# Reshaping a nanobody against a bacterial WYL domain-containing protein

The target, a bacterial WYL domain-containing protein: MDRDIRRAIANKRLIELLYESKRRVAEPHDYGIQKGAAKLLVYQVGGESSSRIPGWKHLDVAKIERLVVLDQAFRGSRGAAHRHHKSWDVLFARVE

The starting binder, a nanobody (VHH): EVQLVESGGGLVQAGGSLRLSCVASGIIDDMDYLAWYRQPPGNERDWVATIVGGATFYADSVKGRFTVSRDNAKNTLYLQMNSLEPEDTATYYCWDVDADIWGQGTLVTVSS

The two are predicted to dock like this:
């Protein structure tokens, strides 16, 4: 899973994942450690969620049940929205 | 800048069909990343479908009944809606996912 997340971010690929038993289609943006836990910041563009979509989701990587890197690409960073997610203890990858 | 205009909404009986159109203006060569959302009366906006590259993704509630297609020569995204049900009643919005631009919406009303 770690390798797939890093590749998806580096290559600007969409991901499909199962999180809290809900299928999600999202743009992976930031991947790293916050407060001792692996987190993945995504912009969810399709699928299901307990909160509104489209929008930013801050996922616990430990709760990702399945992740597939899609062949389809997105444009890259959504810019100013990254400024809302400012505190990483360790940043492994960030989309450009 | 991309502008999106939806059309094709209207009143239809349950079991019927409609085709919605979303016409894009501006530079669309990089616009292969589009979606349909809908907002039922008095409710929040729900995801319907996404087209990205050659791939399509559908909400479970519409899978098998709705089909997304695109005509690049006309800069148009389509939503073919078959076997319509009253719960499909909503304002339908086209969304350019990369540009983060929404259309104004087209109302679909499905009567029993």
């Amino acid at each position: 899973m770690d390798r797939d997340i890093r590749r998806a971010i580096a290559n600007k690929r969409l991901i499909e994942l199962l999180y809290e038993s809900k299928r999600r289609v999202a743009e992976p943006h930031d991947y790293g450690i916050q407060k001792g836990a692996a987190k993945l910041l995504v912009y969810q563009v399709g699928g299901e969620s307990s909160s509104r979509i489209p929008g930013w989701k801050h996922l616990d990587v430990a709760k990702i049940e399945r992740l597939v890197v899609l062949d389809q690409a997105f444009r890259g960073s959504r810019g100013a929205a990254h400024r809302h997610h400012k505190s990483w203890d360790v940043l492994f990858a960030r989309v450009e | 800048e991309v502008q999106l205009v939806e059309s094709g909404g209207g009143l239809v009986q349950a079991g019927g069909s409609l085709r919605l159109s979303c016409v894009a203006s501006g530079i669309i060569d990089d616009m292969d990343y589009l979606a349909w959302y809908r907002q039922p009366p008095g409710n929040e906006r729900d995801w319907v479908a996404t087209i990205v590259g050659g791939a399509t993704f559908y909400a479970d509630s519409v899978k098998g009944r709705f089909t997304v297609s695109r005509d690049n020569a006309k800069n148009t995204l389509y939503l073919q809606m078959n076997s319509l049900e009253p719960e499909d009643t909503a304002t339908y919005y086209c969304w350019d996912v990369d540009a983060d631009i929404w259309g104004q919406g087209t109302l679909v009303t499905v009567s029993s």

The site on the target combines strand residues, including Arg23, Glu27, Tyr43 and Val45, with loops carrying Arg52 to Pro54 and Leu70 to Arg78. The nanobody meets it with all three CDR loops and part of its framework. Numbering runs sequentially along each chain and follows no antibody scheme.

Everything said here about structures and binding is computed, not measured. Each trial is compared with the reference, the best design so far, which at first is the starting binder.

## CDR3 and CDR2 beside the target's Arg75 and Gln72

Problem 1. In CDR3, the binder's Asp98 rests against the target's Arg75, close to the like charge of its Glu27. Can you tell how binding shifts, if at all, with aspartate 98 to tyrosine?

Solution. Predicted binding shifts sharply downward, and no reliable pose emerges. Relieving the repulsion is apparently not enough in this setting.

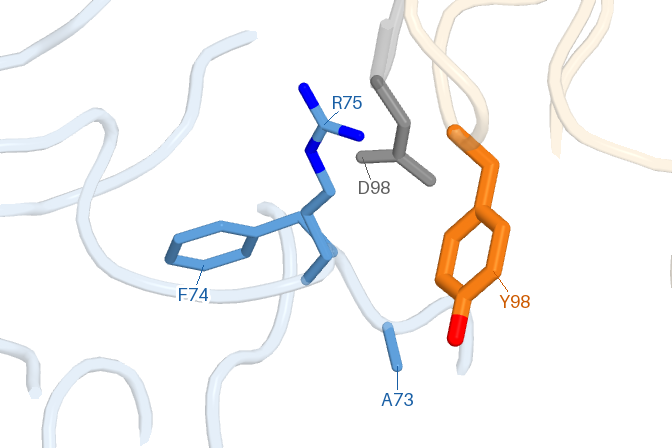
Aspartate 98 to tyrosine beside Ala73, Phe74 and Arg75, with the old side chain gray, the new one orange and target residues blue. Dashes in these pictures mark polar contacts in a single prediction; the text goes by what most predictions agree on, which may be fewer bonds.

Problem 2. The binder's Ala55, in CDR2, touches the target's Gln72, while Asp98 lies by its Arg75. What does alanine 55 to tyrosine, with aspartate 98 to arginine, do to binding?

Solution. It greatly weakens predicted binding, leaving the docking uncertain. The ring may crowd Gln72, or the arginine may repel Arg75; the pair cannot be separated.

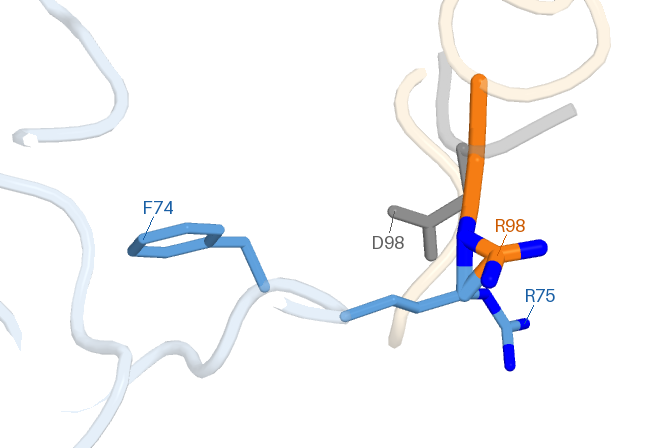
Aspartate 98 to arginine, with the target's Phe74 and Arg75.

Problem 3. Consider the binder's Ala55 alone, against the target's Gln72. Is alanine 55 to proline enhancing, neutral or detrimental?

Solution. Strongly detrimental in the prediction, with no dependable placement. Proline removes a backbone NH and restricts the chain, which may distort CDR2.

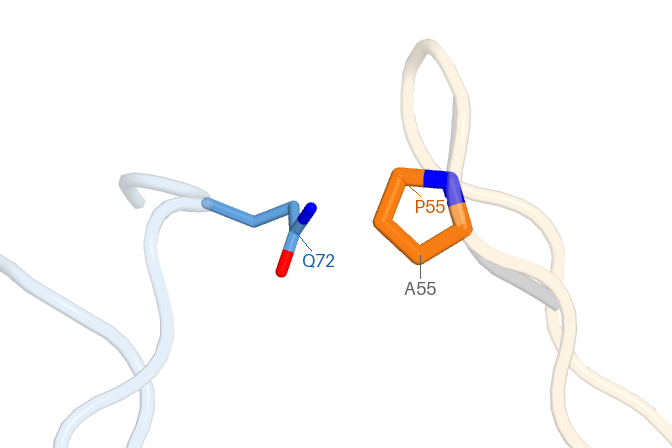
Alanine 55 to proline near the target's Gln72, with the variant laid onto the reference pose.

## The loops facing Leu14, Phe74 and Val45

Problem 4. The binder's Tyr33, in CDR1, lies on the target's Leu14 and Phe74 and hydrogen-bonds to its Glu27. In CDR2, Phe57 touches the target's Leu70. Which way does affinity move with tyrosine 33 to tryptophan and phenylalanine 57 to tryptophan?

Solution. Far downward, as modelled, and the pose becomes doubtful. Either larger ring may fit poorly, and the hydroxyl that bonded Glu27 is gone.

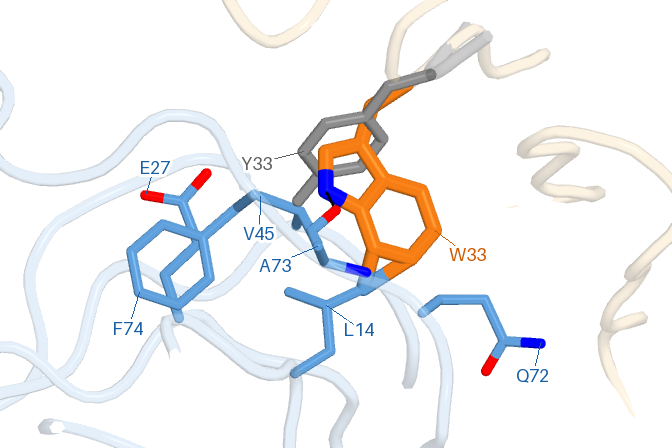
Tyrosine 33 to tryptophan among the target's Leu14, Glu27, Val45, Gln72, Ala73 and Phe74.

Problem 5. In CDR2, Gly53 has no lasting target contact, and the backbone of Tyr58 hydrogen-bonds to the target's Arg23. How does binding shift with glycine 53 to isoleucine and tyrosine 58 to glutamine?

Solution. Computed binding drops steeply, without a trustworthy pose. A branched residue may strain a loop shaped by glycine, though the glutamine could also be responsible.

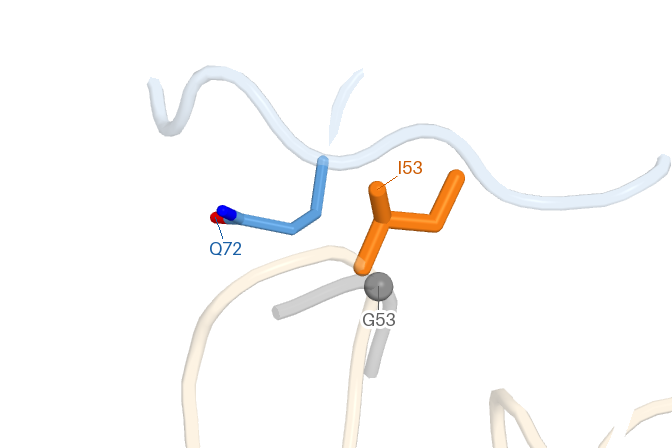
Glycine 53 to isoleucine near the target's Gln72, with the variant overlaid on the reference pose.

Problem 6. Return to the binder's Asp98, between the target's Arg75 and Glu27. What does aspartate 98 to phenylalanine do?

Solution. It severely weakens predicted binding, and the nanobody finds no convincing position. As with tyrosine, a ring alone seems unable to replace the aspartate in the starting design.

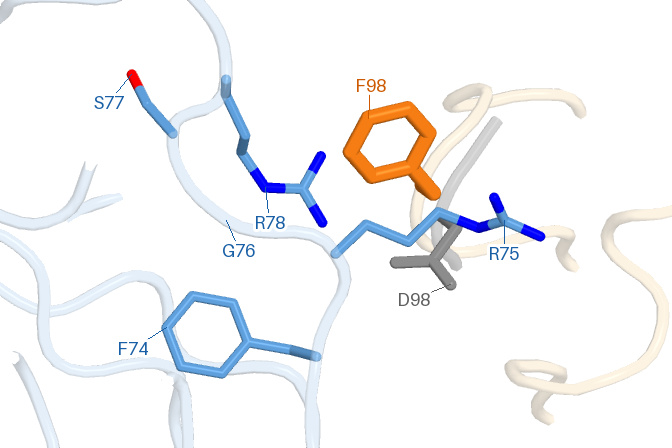
Aspartate 98 to phenylalanine, with the target's Phe74, Arg75, Gly76, Ser77 and Arg78.

Problem 7. The binder's Val52, in CDR2, nestles against the target's Leu14 and Gln72. How would you classify valine 52 to phenylalanine?

Solution. Highly detrimental, by prediction, with the arrangement unresolved. The space that suits valine is probably too tight for a ring.

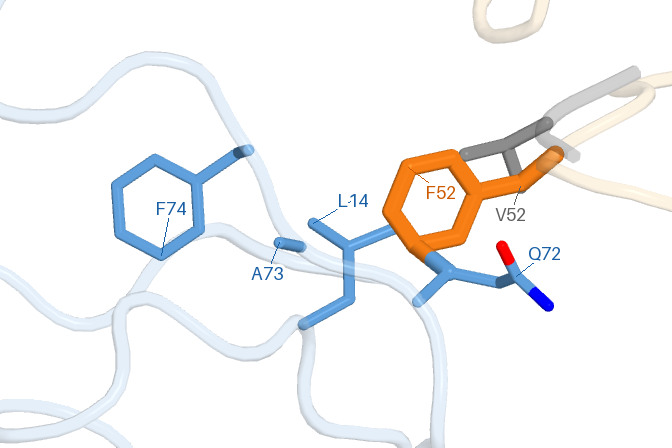
Valine 52 to phenylalanine beside the target's Leu14, Gln72, Ala73 and Phe74.

Problem 8. The binder's Thr50 grazes the target's Val45. Its Val97 presses on that same valine and makes a backbone hydrogen bond to the target's Arg78. Where does affinity go with threonine 50 to lysine and valine 97 to alanine?

Solution. A long way down in the model, which gives no secure pose. Placing a charge by Val45 and thinning its nonpolar cover are both plausible costs.

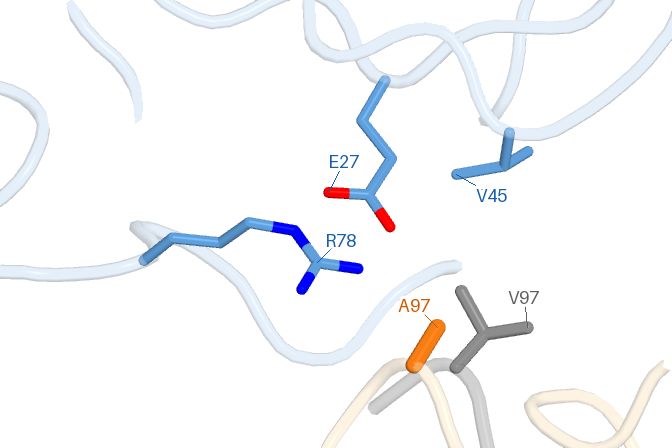
Valine 97 to alanine, overlaid on the reference pose, with the target's Glu27, Val45 and Arg78.

Problem 9. Recall that the binder's Tyr33 touches the target's Leu14, Phe74 and Glu27. Does binding shift with tyrosine 33 to arginine?

Solution. Predicted binding shifts upward, and this variant becomes the reference. Arg33 hydrogen-bonds to the target's Ala73 backbone, and the binder's Thr50 gains a bond to the target's Val45 backbone. A long, flexible donor may reach a carbonyl that tyrosine cannot.

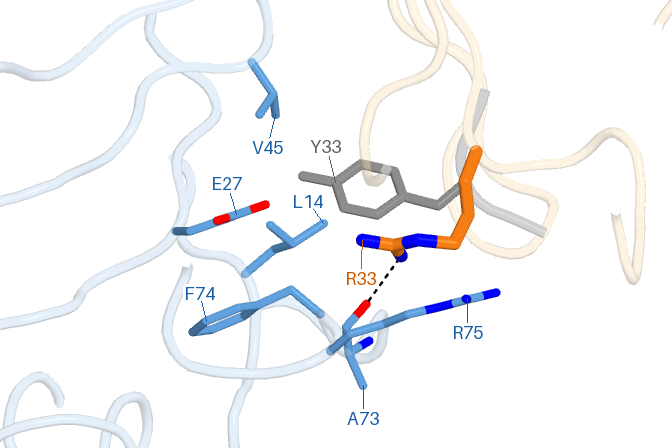
Tyrosine 33 to arginine among the target's Leu14, Glu27, Val45, Ala73, Phe74 and Arg75.

## Around the target's Tyr43 and Gln72

Problem 10. The binder's Trp95, in CDR3, covers the target's Tyr43, Val45 and Pro54, and Ala55 meets its Gln72. What do alanine 55 to valine and tryptophan 95 to proline do together?

Solution. They weaken modelled binding drastically, and no credible pose remains. Losing the broad tryptophan surface is the likelier cause, although it is not tested alone.

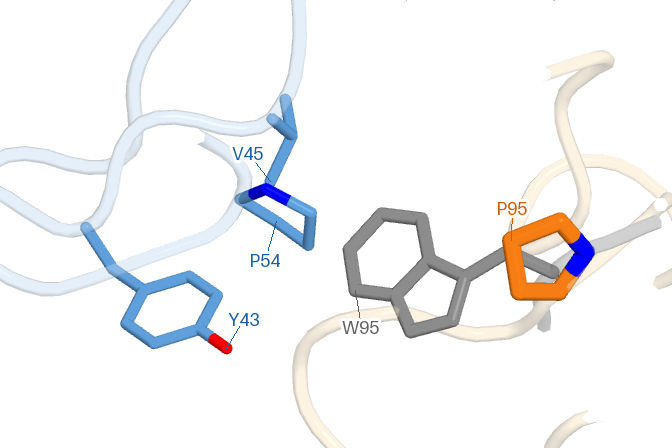
Tryptophan 95 to proline, laid onto the reference pose, with the target's Tyr43, Val45 and Pro54.

Problem 11. The binder's Gly53 brushes the target's Gln72, and Asp100, in CDR3, only skims its Tyr43. Is glycine 53 to arginine, with aspartate 100 to asparagine, enhancing, neutral or detrimental?

Solution. Very detrimental, as computed, with the placement in doubt. Bulk at 53 or a lost negative charge near the target's Arg78 could each explain it.

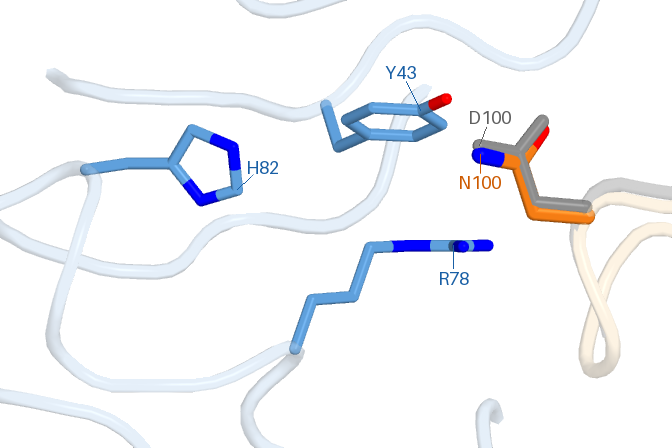
Aspartate 100 to asparagine, with the target's Tyr43, Arg78 and His82.

Problem 12. The binder's Arg33 bonds to the target's Ala73 backbone, and Asp100 lightly touches its Tyr43. Which way does affinity move with arginine 33 to tyrosine and aspartate 100 to glutamate?

Solution. Predicted affinity stays about level, so the reference stands. Tyr33 regains the target's Glu27, while Glu100 hydrogen-bonds to its Tyr43 and forms a salt bridge with its Arg78. The binder's Trp95 loses contact with the target's Val45. Gains and losses may cancel.

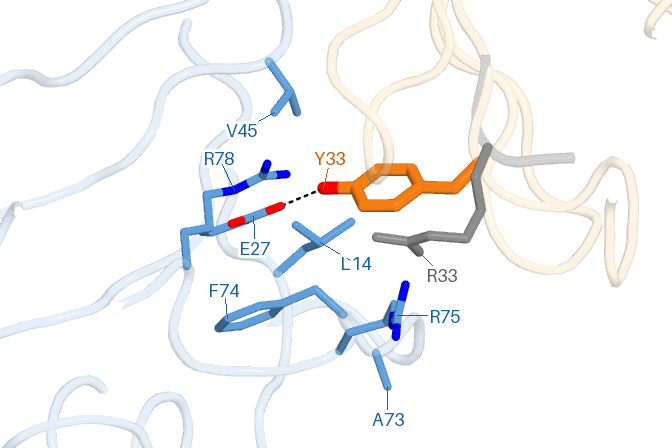
Arginine 33 to tyrosine, with the target's Leu14, Glu27, Val45, Ala73, Phe74, Arg75 and Arg78.

Problem 13. Again the binder's Arg33 holds the target's Ala73 backbone, and Gly53 grazes its Gln72. How does binding shift with arginine 33 to isoleucine and glycine 53 to serine?

Solution. Downward, in the prediction. Ser53 rests on Gln72, but Ile33 hardly reaches the target's Leu14. Its side chain cannot hydrogen-bond as arginine and tyrosine do, which may outweigh the added contact.

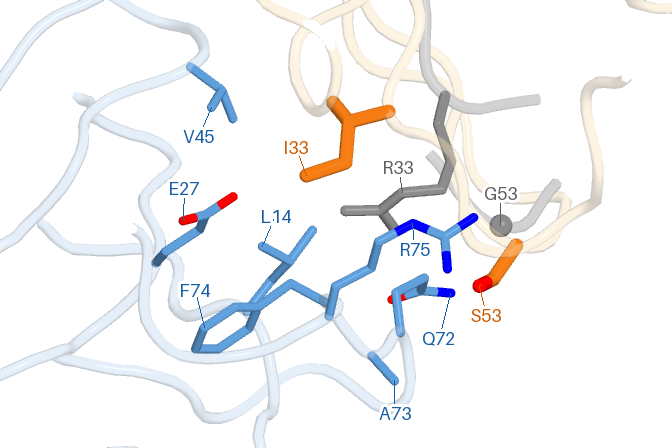
Arginine 33 to isoleucine and glycine 53 to serine, with the target's Leu14, Glu27, Val45, Gln72, Ala73, Phe74 and Arg75.

## CDR2 along Arg23, with CDR3 across the site

Problem 14. The binder's Tyr58 bonds through its backbone to the target's Arg23. Val97 touches the target's Val45 and makes a backbone bond to its Arg78. What do tyrosine 58 to aspartate and valine 97 to isoleucine do?

Solution. They strengthen predicted binding, and both enter the reference. Their contacts are unchanged and so do not explain the gain. An acid near Arg23 or fuller packing on Val45 might contribute.

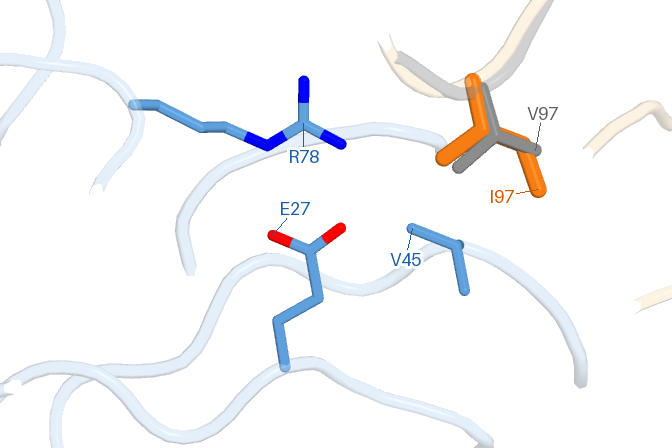
Valine 97 to isoleucine, with the target's Glu27, Val45 and Arg78.

Problem 15. The binder's Phe57 now lies across the target's Val25 and Leu70. How would you classify phenylalanine 57 to serine?

Solution. Severely detrimental in the model, which settles on no firm pose. A small polar side chain presumably leaves this nonpolar patch uncovered.

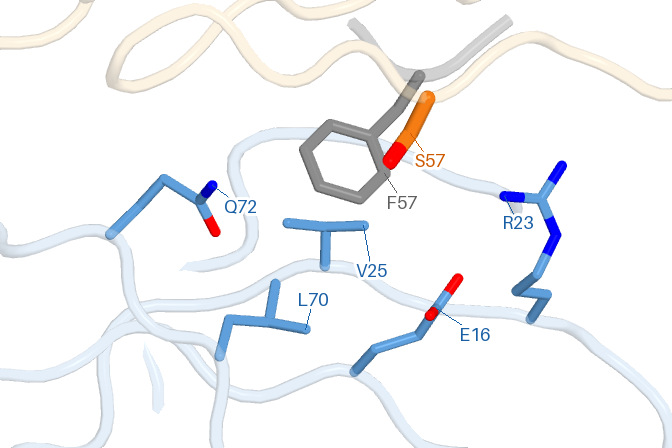
Phenylalanine 57 to serine, with the target's Glu16, Arg23, Val25, Leu70 and Gln72.

Problem 16. The binder's Thr50 hydrogen-bonds to the target's Val45 backbone, and the backbone of Asp58 bonds to its Arg23. Where does affinity move with threonine 50 to glycine and aspartate 58 to tryptophan?

Solution. Downward, as predicted. Trp58 keeps the backbone bond, but Gly50 has no stable contact, and the binder's Arg33 lets go of the target's Ala73 and Phe74. New contacts elsewhere, including a salt bridge from the binder's Glu44 to the target's Arg52, apparently do not compensate.

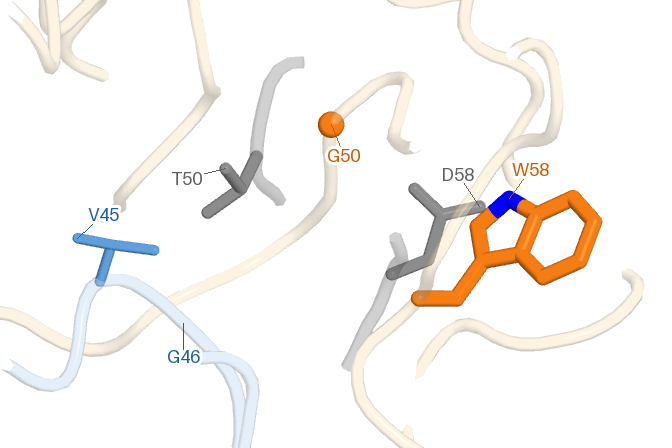
Aspartate 58 to tryptophan and threonine 50 to glycine, with the target's Val45 and Gly46.

Problem 17. The binder's Phe57 covers the target's Val25 and Leu70. Asp98 now forms a salt bridge with the target's Arg75, still near its Glu27. How does binding shift with phenylalanine 57 to leucine and aspartate 98 to tyrosine?

Solution. Computed binding shifts upward, and both substitutions are carried forward. The pose moves: Leu57 leans on the target's Arg23, and Tyr98 spreads over its Ala73, Phe74 and Arg75. The binder's Asp32 and Glu44 engage the target's Gln72 and Arg52, respectively, while Arg33 and Thr50 lose their hydrogen bonds. The same tyrosine fares badly in the first trial, so its fit probably depends on Leu57, the earlier substitutions, or both.

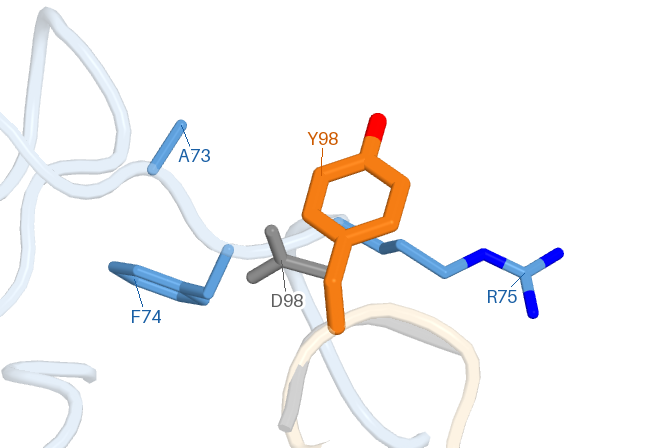
Aspartate 98 to tyrosine by the target's Ala73, Phe74 and Arg75, with the old binder laid onto the new pose.

## The CDR2 turn and the edge by Arg78

Problem 18. In this pose the binder's Ala55 has no persistent target contact. What does alanine 55 to serine do?

Solution. It strengthens predicted binding and joins the reference. Ser55 makes no regular contact either, but the binder's Ile51 gains a backbone bond to the target's Gln72, and Val52 reaches the target's Glu16. The effect seems indirect, perhaps through the shape of CDR2.

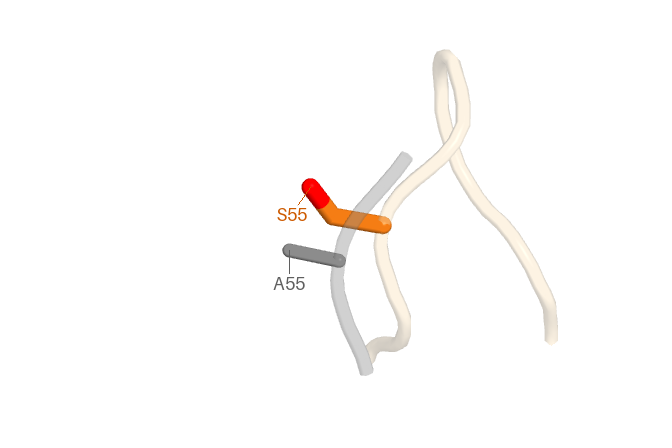
Alanine 55 to serine, with no target residue near enough to draw.

Problem 19. The binder's Asp100 now forms a salt bridge with the target's Arg78. Is aspartate 100 to glutamate enhancing, neutral or detrimental?

Solution. Strongly detrimental, by prediction. Glu100 keeps the bridge and lies against Arg78, yet the binder's Ile51 and Gly53 lose their backbone bonds to the target's Gln72. The extra length, tolerated earlier alongside Tyr33, may push this newer pose out of register.

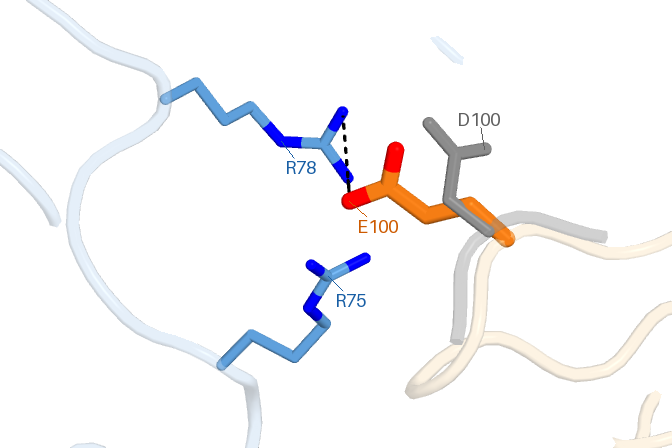
Aspartate 100 to glutamate, with the target's Arg75 and Arg78.

## The whole interface

The best design comes from trial 18 and carries Arg33, Ser55, Leu57, Asp58, Ile97 and Tyr98. It is predicted to bind far better than the start, with a confidently modelled interface.

Its sequence: EVQLVESGGGLVQAGGSLRLSCVASGIIDDMDRLAWYRQPPGNERDWVATIVGGSTLDADSVKGRFTVSRDNAKNTLYLQMNSLEPEDTATYYCWDIYADIWGQGTLVTVSS

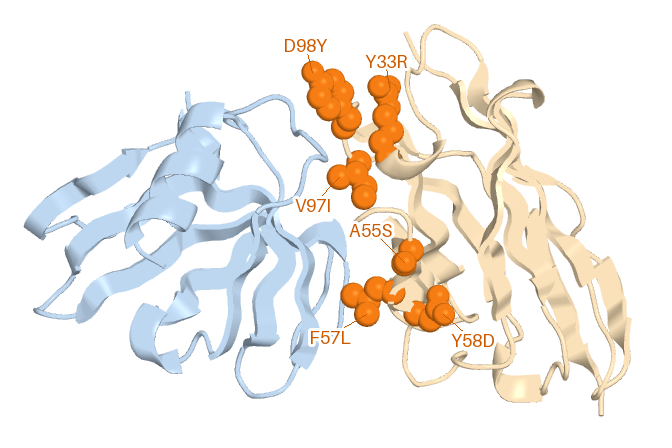
The final complex, with the target pale blue, the binder pale orange and side chains that differ from the start as orange spheres.

The predictions favor a nonpolar core, with the binder's Tyr37, Trp95, Ile97 and Trp102 together covering the target's Tyr43, Val45, Ile53 and Pro54, and Trp47 on the adjoining Gly46 to Glu48. Around it, the binder's acidic Glu44 and Asp100 pair with the target's Arg52 and Arg78. The binder's backbone at 32, 51 and 53 holds the target's Gln72.

They also favor a compact valine at binder position 52, glycine at 53, a small serine at 55 and a medium-sized hydrophobe at 57. Tyrosine at 98 suits the target's Ala73 to Arg75, but is supported only with its accompanying substitutions. Arginine at 33 helps when introduced, though its direct contacts later disappear.

The changes to avoid, as modelled, are a ring at 52, proline at 55, serine at 57 and, in the final pose, a longer acid at 100. Bulk at 53 and stripping down 95 or 97 are suspect too, though tested only in pairs.